# Substitutions in a minibinder against a ferritin family protein

The target was a ferritin family protein from Chloroflexota.

Target sequence: MVSENEKTLEGLRVAVQMEIDGKDFYLKASHESSNEMGRKLLESLSAEEDLHRQKFEQIYQTLRQKKSWPNIKLESTGEQHLKTLFAQQVEKLGTGITALTTELEAVDTAMDMENKSYDFYKARSRTATFAAEKDFYEAVAAEETVHHQLLRDYYDYLKDPVQWFAQKEHPSLDGG

Starting binder sequence: MTKKEKKKLIKELKKELKKRYPNADKDDLFAAFILIEMKVNFGGKKDITKEDGYEILEEAIKLVMN

The two are predicted to dock like this:
Amino acid sequence: MVSENEKTLEGLRVAVQMEIDGKDFYLKASHESSNEMGRKLLESLSAEEDLHRQKFEQIYQTLRQKKSWPNIKLESTGEQHLKTLFAQQVEKLGTGITALTTELEAVDTAMDMENKSYDFYKARSRTATFAAEKDFYEAVAAEETVHHQLLRDYYDYLKDPVQWFAQKEHPSLDGG
Amino acid sequence: MTKKEKKKLIKELKKELKKRYPNADKDDLFAAFILIEMKVNFGGKKDITKEDGYEILEEAIKLVMN
């Protein structure tokens, strides 16, 4: 029990650090973005990572004091906001967007970052001591898949906006 | 540092970690490996050096290996 709580606290410290690193990456990438769309999307992703950090820190402090996983839930309002923002920007910019190679590289790197975070949170979920702990790590992992999907869509849009619209208007079994 | 150079640095740091902690729990190693990868690839420092890599290793050790 005590050594398991120490492992649980260790996992939370790692999670907090991963969210700090992710927040900082997205914020830096937003400042270096070549377009308003990138700046807005990457800033929002940075804010999502900081919300995760805040929740992990809150859970960490509570677990240290009370020896039990608190009843803290992950709010899922960010997914809808990100999807709405993406759709609005695509409609505004159409095929007229251009991106620097460095932004495409940053978005590709971000996708790998989201995959690494997903892997970590899924691993923590599988070894969770508390039922609420398992549920929380699953929820964060699910949000990481949403981020990855958004980044992939953004990458494809930046890389070839004409092709991106063609696939959306004429979806096929092998249109991708 | 290029993406390829970062991959080589990460490999070196993982190897050093395993050398220092040959009997480490696999979950601890996995967590430390993730931290090292995240900080080398996604940390705020643009031009990471080999010395920066070893600082990252020490930080990961402190968080995971006690």
């Amino acid at each position: 029990m005590v050594s398991e709580n120490e492992k649980t606290l260790e996992g939370l410290r790692v999670a907090v650090q991963m969210e700090i690193d992710g927040k900082d990456f997205y914020l830096k990438a937003s400042h270096e973005s070549s377009n308003e769309m990138g700046r807005k999307l990457l800033e929002s992703l940075s804010a999502e990572e900081d919300l995760h950090r805040q929740k992990f820190e809150q859970i960490y402090q509570t677990l240290r004091q009370k020896k039990s996983w608190p009843n803290i839930k992950l709010e899922s309002t960010g997914e809808q906001h990100l999807k709405t923002l993406f759709a609005q920007q695509v409609e505004k910019l159409g095929t007229g967007i251009t991106a620097l190679t460095t932004e495409l590289e940053a978005v590709d790197t971000a996708m790998d970052m989201e995959n690494k975070s997903y892997d970590f949170y899924k691993a923590r979920s599988r070894t969770a001591t508390f039922a609420a702990e398992k549920d929380f790590y699953e929820a964060v992992a699910a949000e990481e898949t949403v981020h990855h999907q958004l980044l992939r869509d953004y990458y494809d849009y930046l890389k070839d906006p004409v092709q991106w619209f063609a696939q959306k208007e004429h979806p096929s079994l092998d249109g991708g | 540092m290029t993406k390829k150079e970062k991959k080589k640095l990460i490999k070196e740091l993982k190897k050093e970690l395993k050398k220092r902690y040959p009997n480490a729990d696999k979950d601890d190693l996995f967590a430390a490996f993730i931290l090292i990868e995240m900080k080398v690839n996604f940390g705020g420092k643009k031009d990471i050096t080999k010395e920066d890599g070893y600082e990252i290793l020490e930080e990961a050790i402190k968080l995971v290996m006690n």

All structures and effects on binding described here were predicted by computation, not measured at the bench.

## 1. Glu37→Leu and Phe42→Gln

With Glu37→Leu and Phe42→Gln, the mutant scored far below the starting design and could not be placed reliably on the target. Both sites lay on binder helix 2, where Glu37 had formed a salt bridge with target Lys116 and Phe42 had packed against target Phe25, Thr109, Asp112 and Met113. Losing the charge pair, the aromatic ring or both could have been responsible.

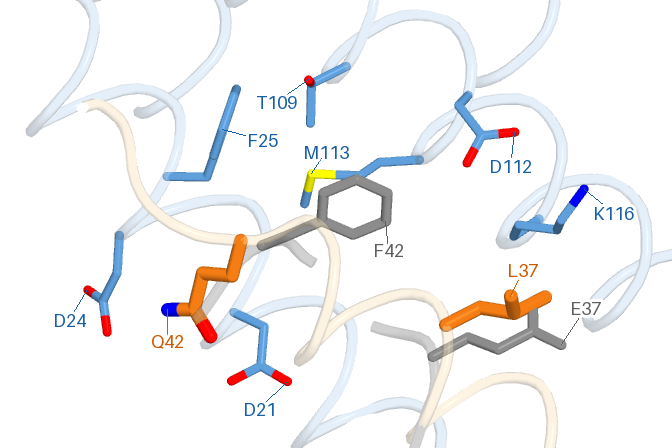
Phe42→Gln and Glu37→Leu near target Phe25, Met113 and Lys116, with old side chains gray, new ones orange and target residues blue. Throughout, dashed lines are the polar contacts of just the one model drawn; the discussion ignores those that don't recur across predictions.

## 2. Lys39→Asn and Leu63→Asp

Lys39→Asn with Leu63→Asp decreased predicted affinity sharply, leaving no trustworthy pose. Binder Lys39 had paired with target Asp21 and lain against Gln17, while Leu63, on helix 3, had rested on target Arg13 and Gln17. Asparagine lacks lysine's reach and charge, and aspartate is a poor replacement for a nonpolar packing surface.

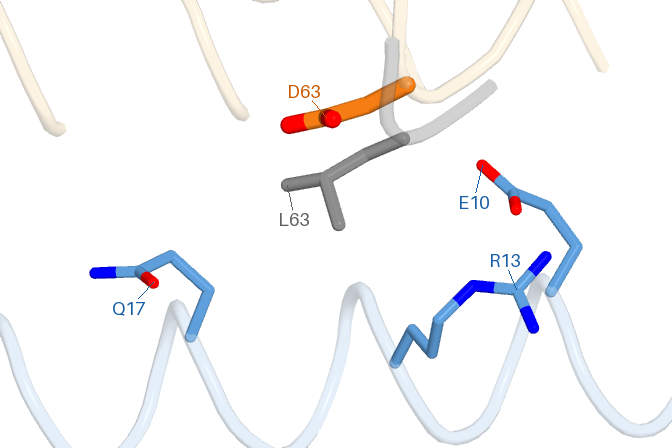
Leu63→Asp with target Glu10, Arg13 and Gln17.

## 3. Phe30→Trp and Lys39→Arg

The mutant carrying Phe30→Trp and Lys39→Arg came out behind in the prediction. Tryptophan covered the same target residues as phenylalanine, Asp119, Phe120 and Ala123, and arginine kept the salt bridge to target Asp21 while also packing against it. The contacts did not explain the decline.

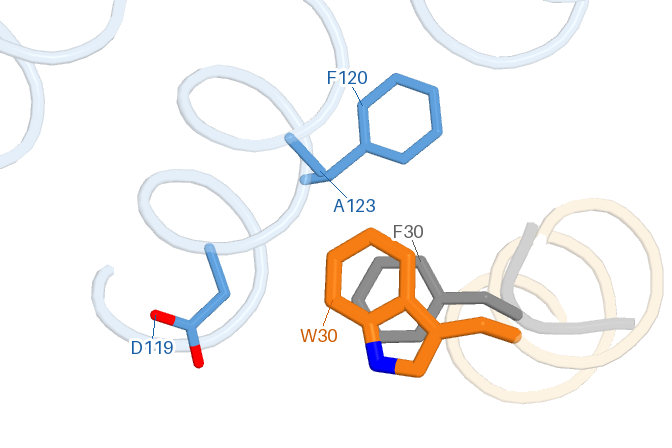
Phe30→Trp with target Asp119, Phe120 and Ala123.

## 4. Leu35→Met and Leu63→Ile

For Leu35→Met and Leu63→Ile, the predicted effect was negative. Methionine preserved the packing on target Val14 and Gln17, but isoleucine only grazed the Arg13 and Gln17 that leucine had pressed against. Branching closer to the backbone may have spoiled that fit, although the methionine was not tested separately.

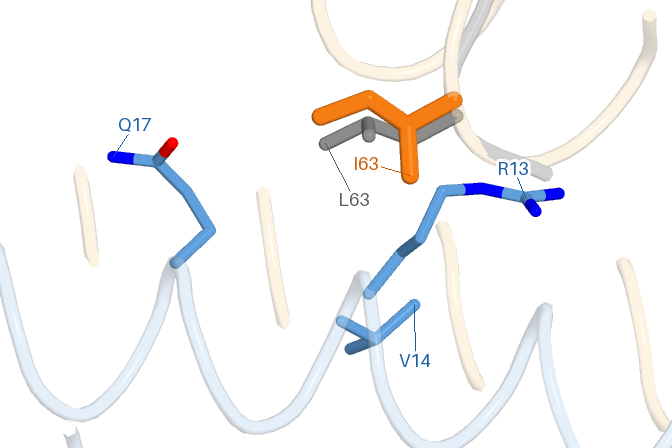
Leu63→Ile with target Arg13, Val14 and Gln17.

## 5. Phe30→Leu and Glu37→Lys

Combining Phe30→Leu with Glu37→Lys put the mutant far behind in the prediction, with no dependable binding mode. Leucine removed the ring that had lain against target Phe120, and lysine put a positive charge where glutamate had paired with target Lys116. Poorer packing and repulsion were both plausible causes.

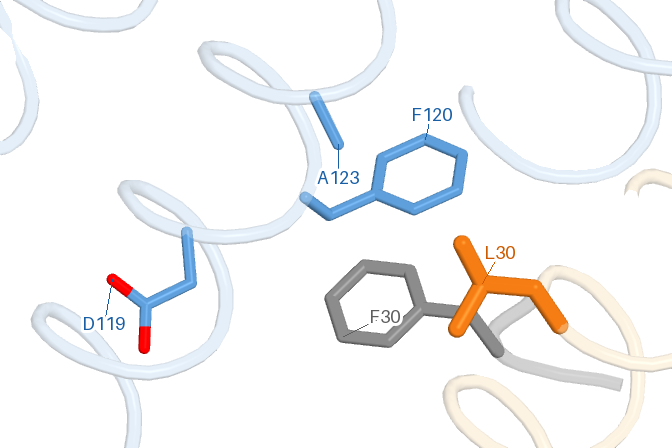
Phe30→Leu with target Asp119, Phe120 and Ala123.

## 6. Asp25→Glu and Leu63→Gln

Predicted affinity decreased with Asp25→Glu and Leu63→Gln. The longer acid in the binder's loop still paired with target Lys7. Gln63 exchanged leucine's packing for a hydrogen bond to target Arg13, and binder Lys39 lost its packing on target Gln17. The polar bond apparently did not make up for the lost surface contact.

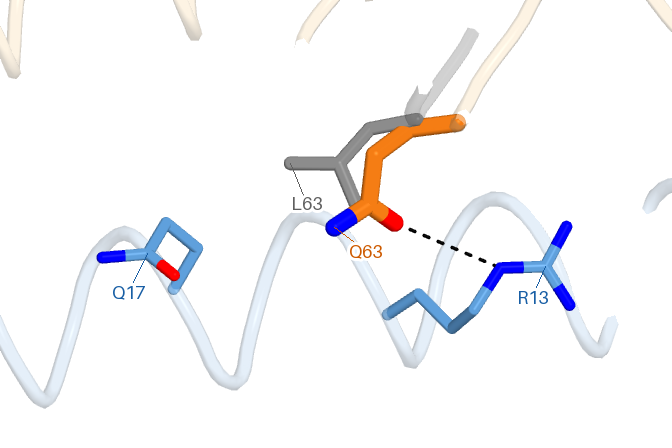
Leu63→Gln with target Arg13 and Gln17.

## 7. Phe30→Leu and Val64→Phe

Phe30→Leu and Val64→Phe together scored far below the current lead, still the starting design, and the pose became uncertain. Binder Val64, on helix 3, had only skimmed target Glu10 and Val14, where a ring might have been too bulky. Yet both Leu30 mutants had lost their pose, suggesting that the ring against target Phe120 mattered.

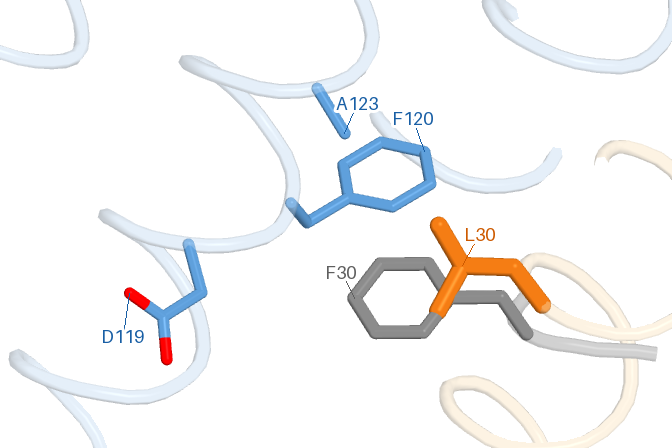
Phe30→Leu beside target Asp119, Phe120 and Ala123.

## 8. Met38→Tyr and Ile48→Pro

Met38→Tyr with Ile48→Pro left predicted affinity essentially unchanged, and neither was kept. Methionine had packed on target Met113; tyrosine also reached target Met18, Asp21 and Lys116 and hydrogen-bonded to Ser117. Binder loop position 48 stayed clear of the target, but binder Lys46 came near the like-charged target Lys28, perhaps offsetting a gain.

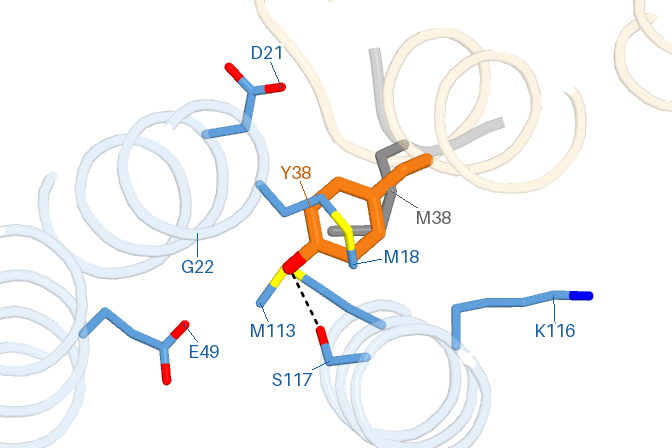
Met38→Tyr among target Met18, Asp21, Met113, Lys116 and Ser117.

## 9. Ala31→Met and Asn41→Asp

With Ala31→Met and Asn41→Asp, both on helix 2, the mutant scored above the starting design and became the current lead. Alanine had scarcely reached target Val14 and Phe120, whereas methionine packed on both and on Glu10, probably filling an underused hydrophobic space. Asp41 made light contact with target Thr109 and Lys116 where asparagine had made nothing lasting, and binder Phe42 gained packing on that lysine. Either substitution could have contributed.

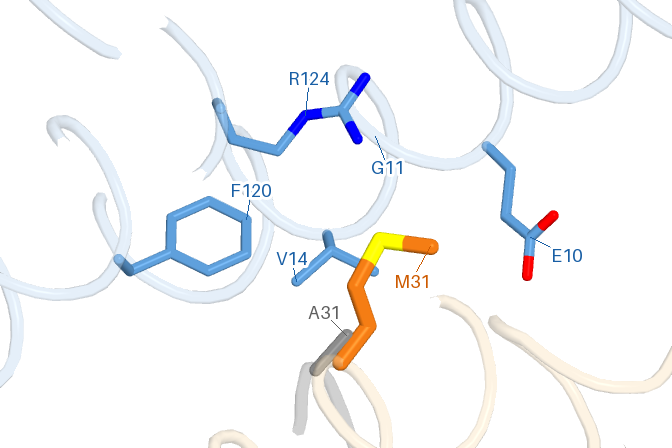
Ala31→Met with target Glu10, Val14, Phe120 and Arg124.

## 10. Phe42→Met and Gly44→Ser

Phe42→Met and Gly44→Ser increased predicted affinity, and both were carried forward. Methionine kept target Phe25 and Met113, giving up Thr109, Asp112 and Lys116 in exchange for Asp21. In the adjoining loop, Ser44 packed on target Lys28, to which glycine had made a backbone hydrogen bond.

Nearby, binder Met38 gained target Met18 and binder Asp41 formed a salt bridge with target Lys116, though binder Lys39 slipped off target Gln17. A flexible hydrophobic side chain may have let this end of helix 2 settle better.

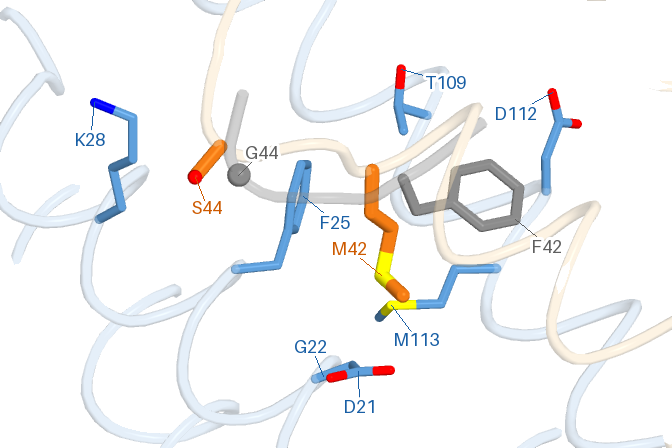
Phe42→Met and Gly44→Ser with target Asp21, Phe25, Lys28 and Met113.

## 11. Asp28→Glu and Ile34→Thr

The mutant with Asp28→Glu and Ile34→Thr came out ahead in the prediction and took over as the current lead. Glu28 gave up aspartate's salt bridge to target Lys7 and packed on target Glu10, despite their like charges, while binder Asp27 took up the pairing with Lys7. Ile34 had by then packed only on target Met18; threonine reached Phe120 as well, and binder Met31 extended to target Arg124. The gain may have reflected a closer seating of helix 2.

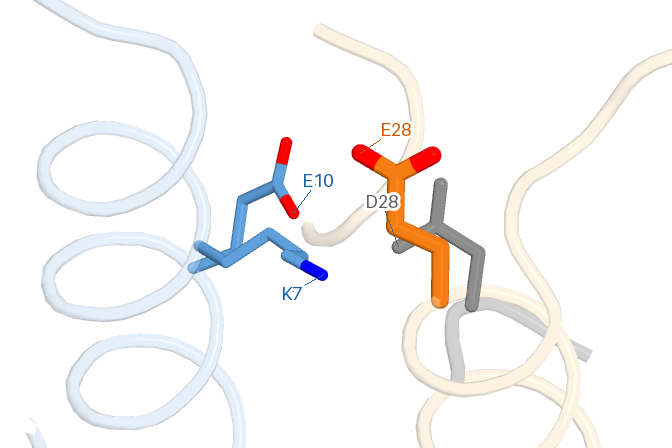
Asp28→Glu with target Lys7 and Glu10.

## 12. Glu28→Ser and Lys62→Glu

The predicted effect of Glu28→Ser with Lys62→Glu was negative. Serine removed the like-charge contact with target Glu10 and hydrogen-bonded to target Lys7, but the packing on Glu10 disappeared, as did the salt bridge from binder Asp27 to Lys7. Position 62, on helix 3, had no persistent target contact in either form. Relieving an apparent repulsion seemed to cost more than it returned.

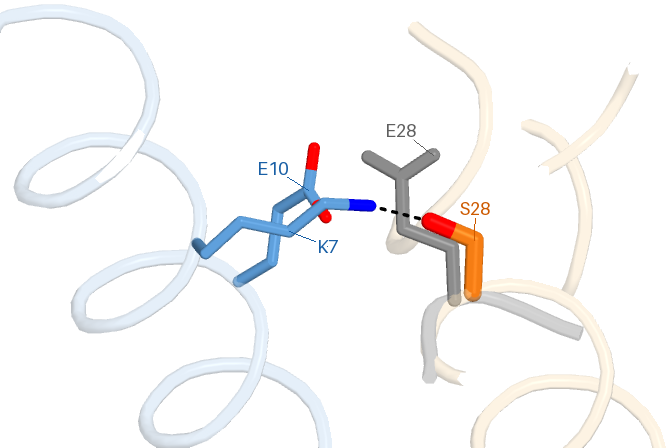
Glu28→Ser with target Lys7 and Glu10.

## 13. Lys6→Arg and Glu28→Ser

Predicted affinity decreased steeply with Lys6→Arg and Glu28→Ser. Position 6, on helix 1, stayed away from the interface, and serine, no longer packing on target Glu10, only brushed Lys7. Binder Met31 and Leu35 both lost target Val14, which binder Leu63 picked up, and binder Lys39 stopped packing on target Asp21. Helix 2 appeared to have loosened, although the contacts did not reveal why it shifted more than in the previous mutant.

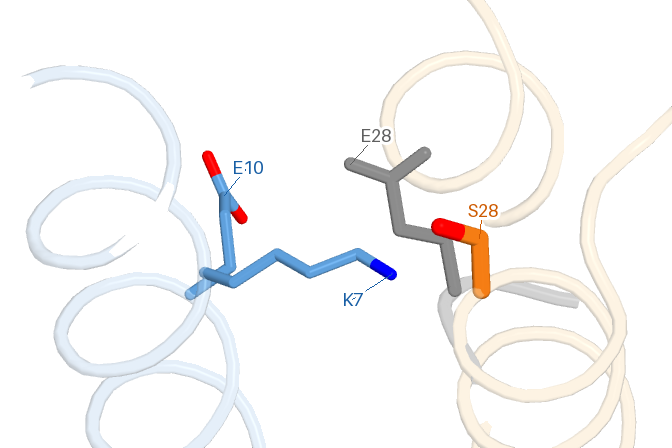
Glu28→Ser beside target Lys7 and Glu10.

## 14. Lys6→Arg and Met42→Ala

Pairing Lys6→Arg with Met42→Ala gave a mutant that scored far below the current lead and had no reliable pose. Alanine could hardly span the target Asp21, Phe25 and Met113 surface that methionine had covered. That fitted the result with Gln42, but Arg6 had now featured in two large predicted losses and could not be dismissed.

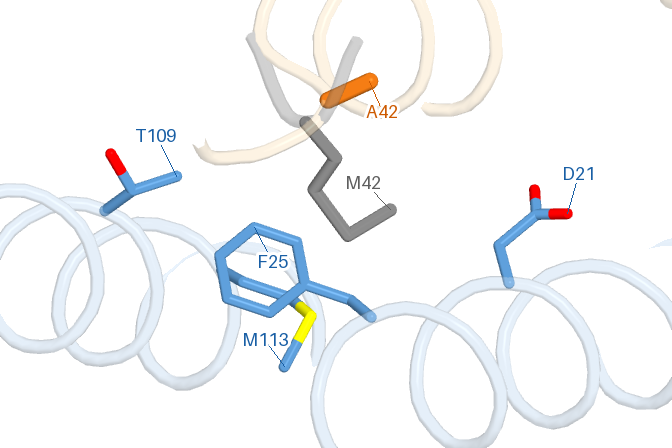
Met42→Ala laid onto the earlier design's pose, with target Asp21, Phe25, Thr109 and Met113.

## 15. Asp47→Asn and Asn66→Gln

Asp47→Asn and Asn66→Gln made little difference to predicted affinity, so the current lead stood. Binder loop position 47 had no sustained target contact, and the C-terminal residue 66 only skirted target Arg13 before and after. Such peripheral sites had little to gain or lose.

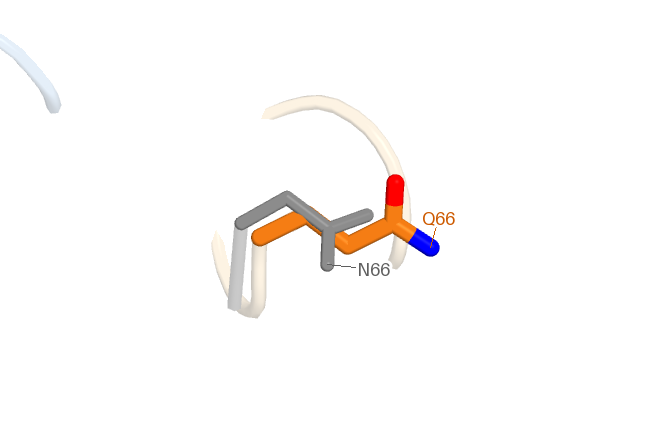
Asn66→Gln, with no target residue close enough to be drawn.

## 16. Met31→Ala and Lys39→Tyr

With Met31→Ala and Lys39→Tyr, the mutant fell far behind in the prediction. Alanine kept only faint contact with target Val14 and Phe120 and lost Glu10 and Arg124. Tyrosine still packed on target Asp21, but a hydrogen bond replaced the salt bridge. Binder Glu28, Leu35 and Met38 also lost packing on target Glu10, Gln17 and Met113, respectively, suggesting a weakening along helix 2.

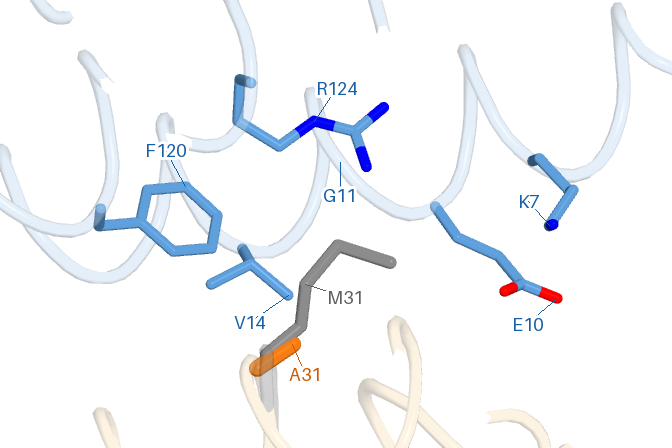
Met31→Ala with target Glu10, Val14, Phe120 and Arg124.

## The resulting design and what the predictions favored

The best design was mutant 11, which scored far above the start and had a confidently predicted interface. It carried Asp28→Glu, Ala31→Met, Ile34→Thr, Asn41→Asp, Phe42→Met and Gly44→Ser.

Final binder sequence: MTKKEKKKLIKELKKELKKRYPNADKDELFMAFTLIEMKVDMGSKKDITKEDGYEILEEAIKLVMN

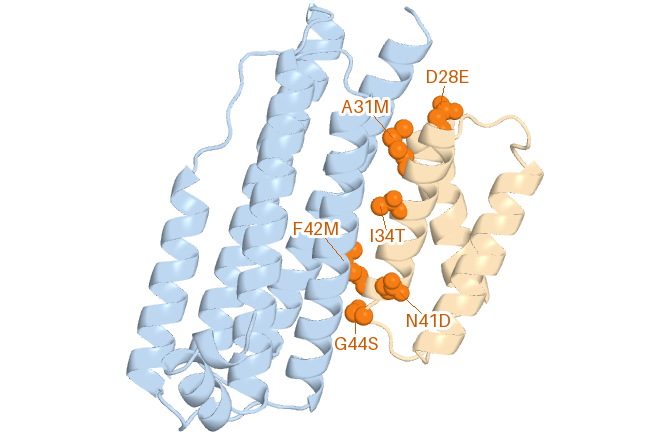
The final complex, with the target pale blue, the binder pale orange and side chains that differ from the start as orange spheres.

Since substitutions came in pairs, preferences at single positions remained inferences. The predictions favored a largely hydrophobic face on binder helix 2: phenylalanine at 30 against target Phe120 and Ala123, a long nonpolar side chain at 31 over Val14 and Phe120, and methionine at 42 against Phe25 and Met113. Between them, binder Thr34, Leu35 and Met38 covered target Val14, Gln17, Met18 and Met113. Binder Leu63 on target Gln17 and Ser44 on target Lys28 completed the edges.

Around this core, the favored design matched charges: binder Asp25 and Asp27 with target Lys7, binder Lys3 with target Asp108, binder Lys39 with target Asp21, and binder Glu37 beside target Lys116. Binder Glu28 was compatible with target Glu10 despite their shared charge.

The predictions argued against small or polar side chains at binder position 42, alanine at 31, serine at 28, removing the acid at 37, and the tested replacements of Phe30, Lys39 and Leu63. They gave no support for trading established packing or a salt bridge for a lone hydrogen bond.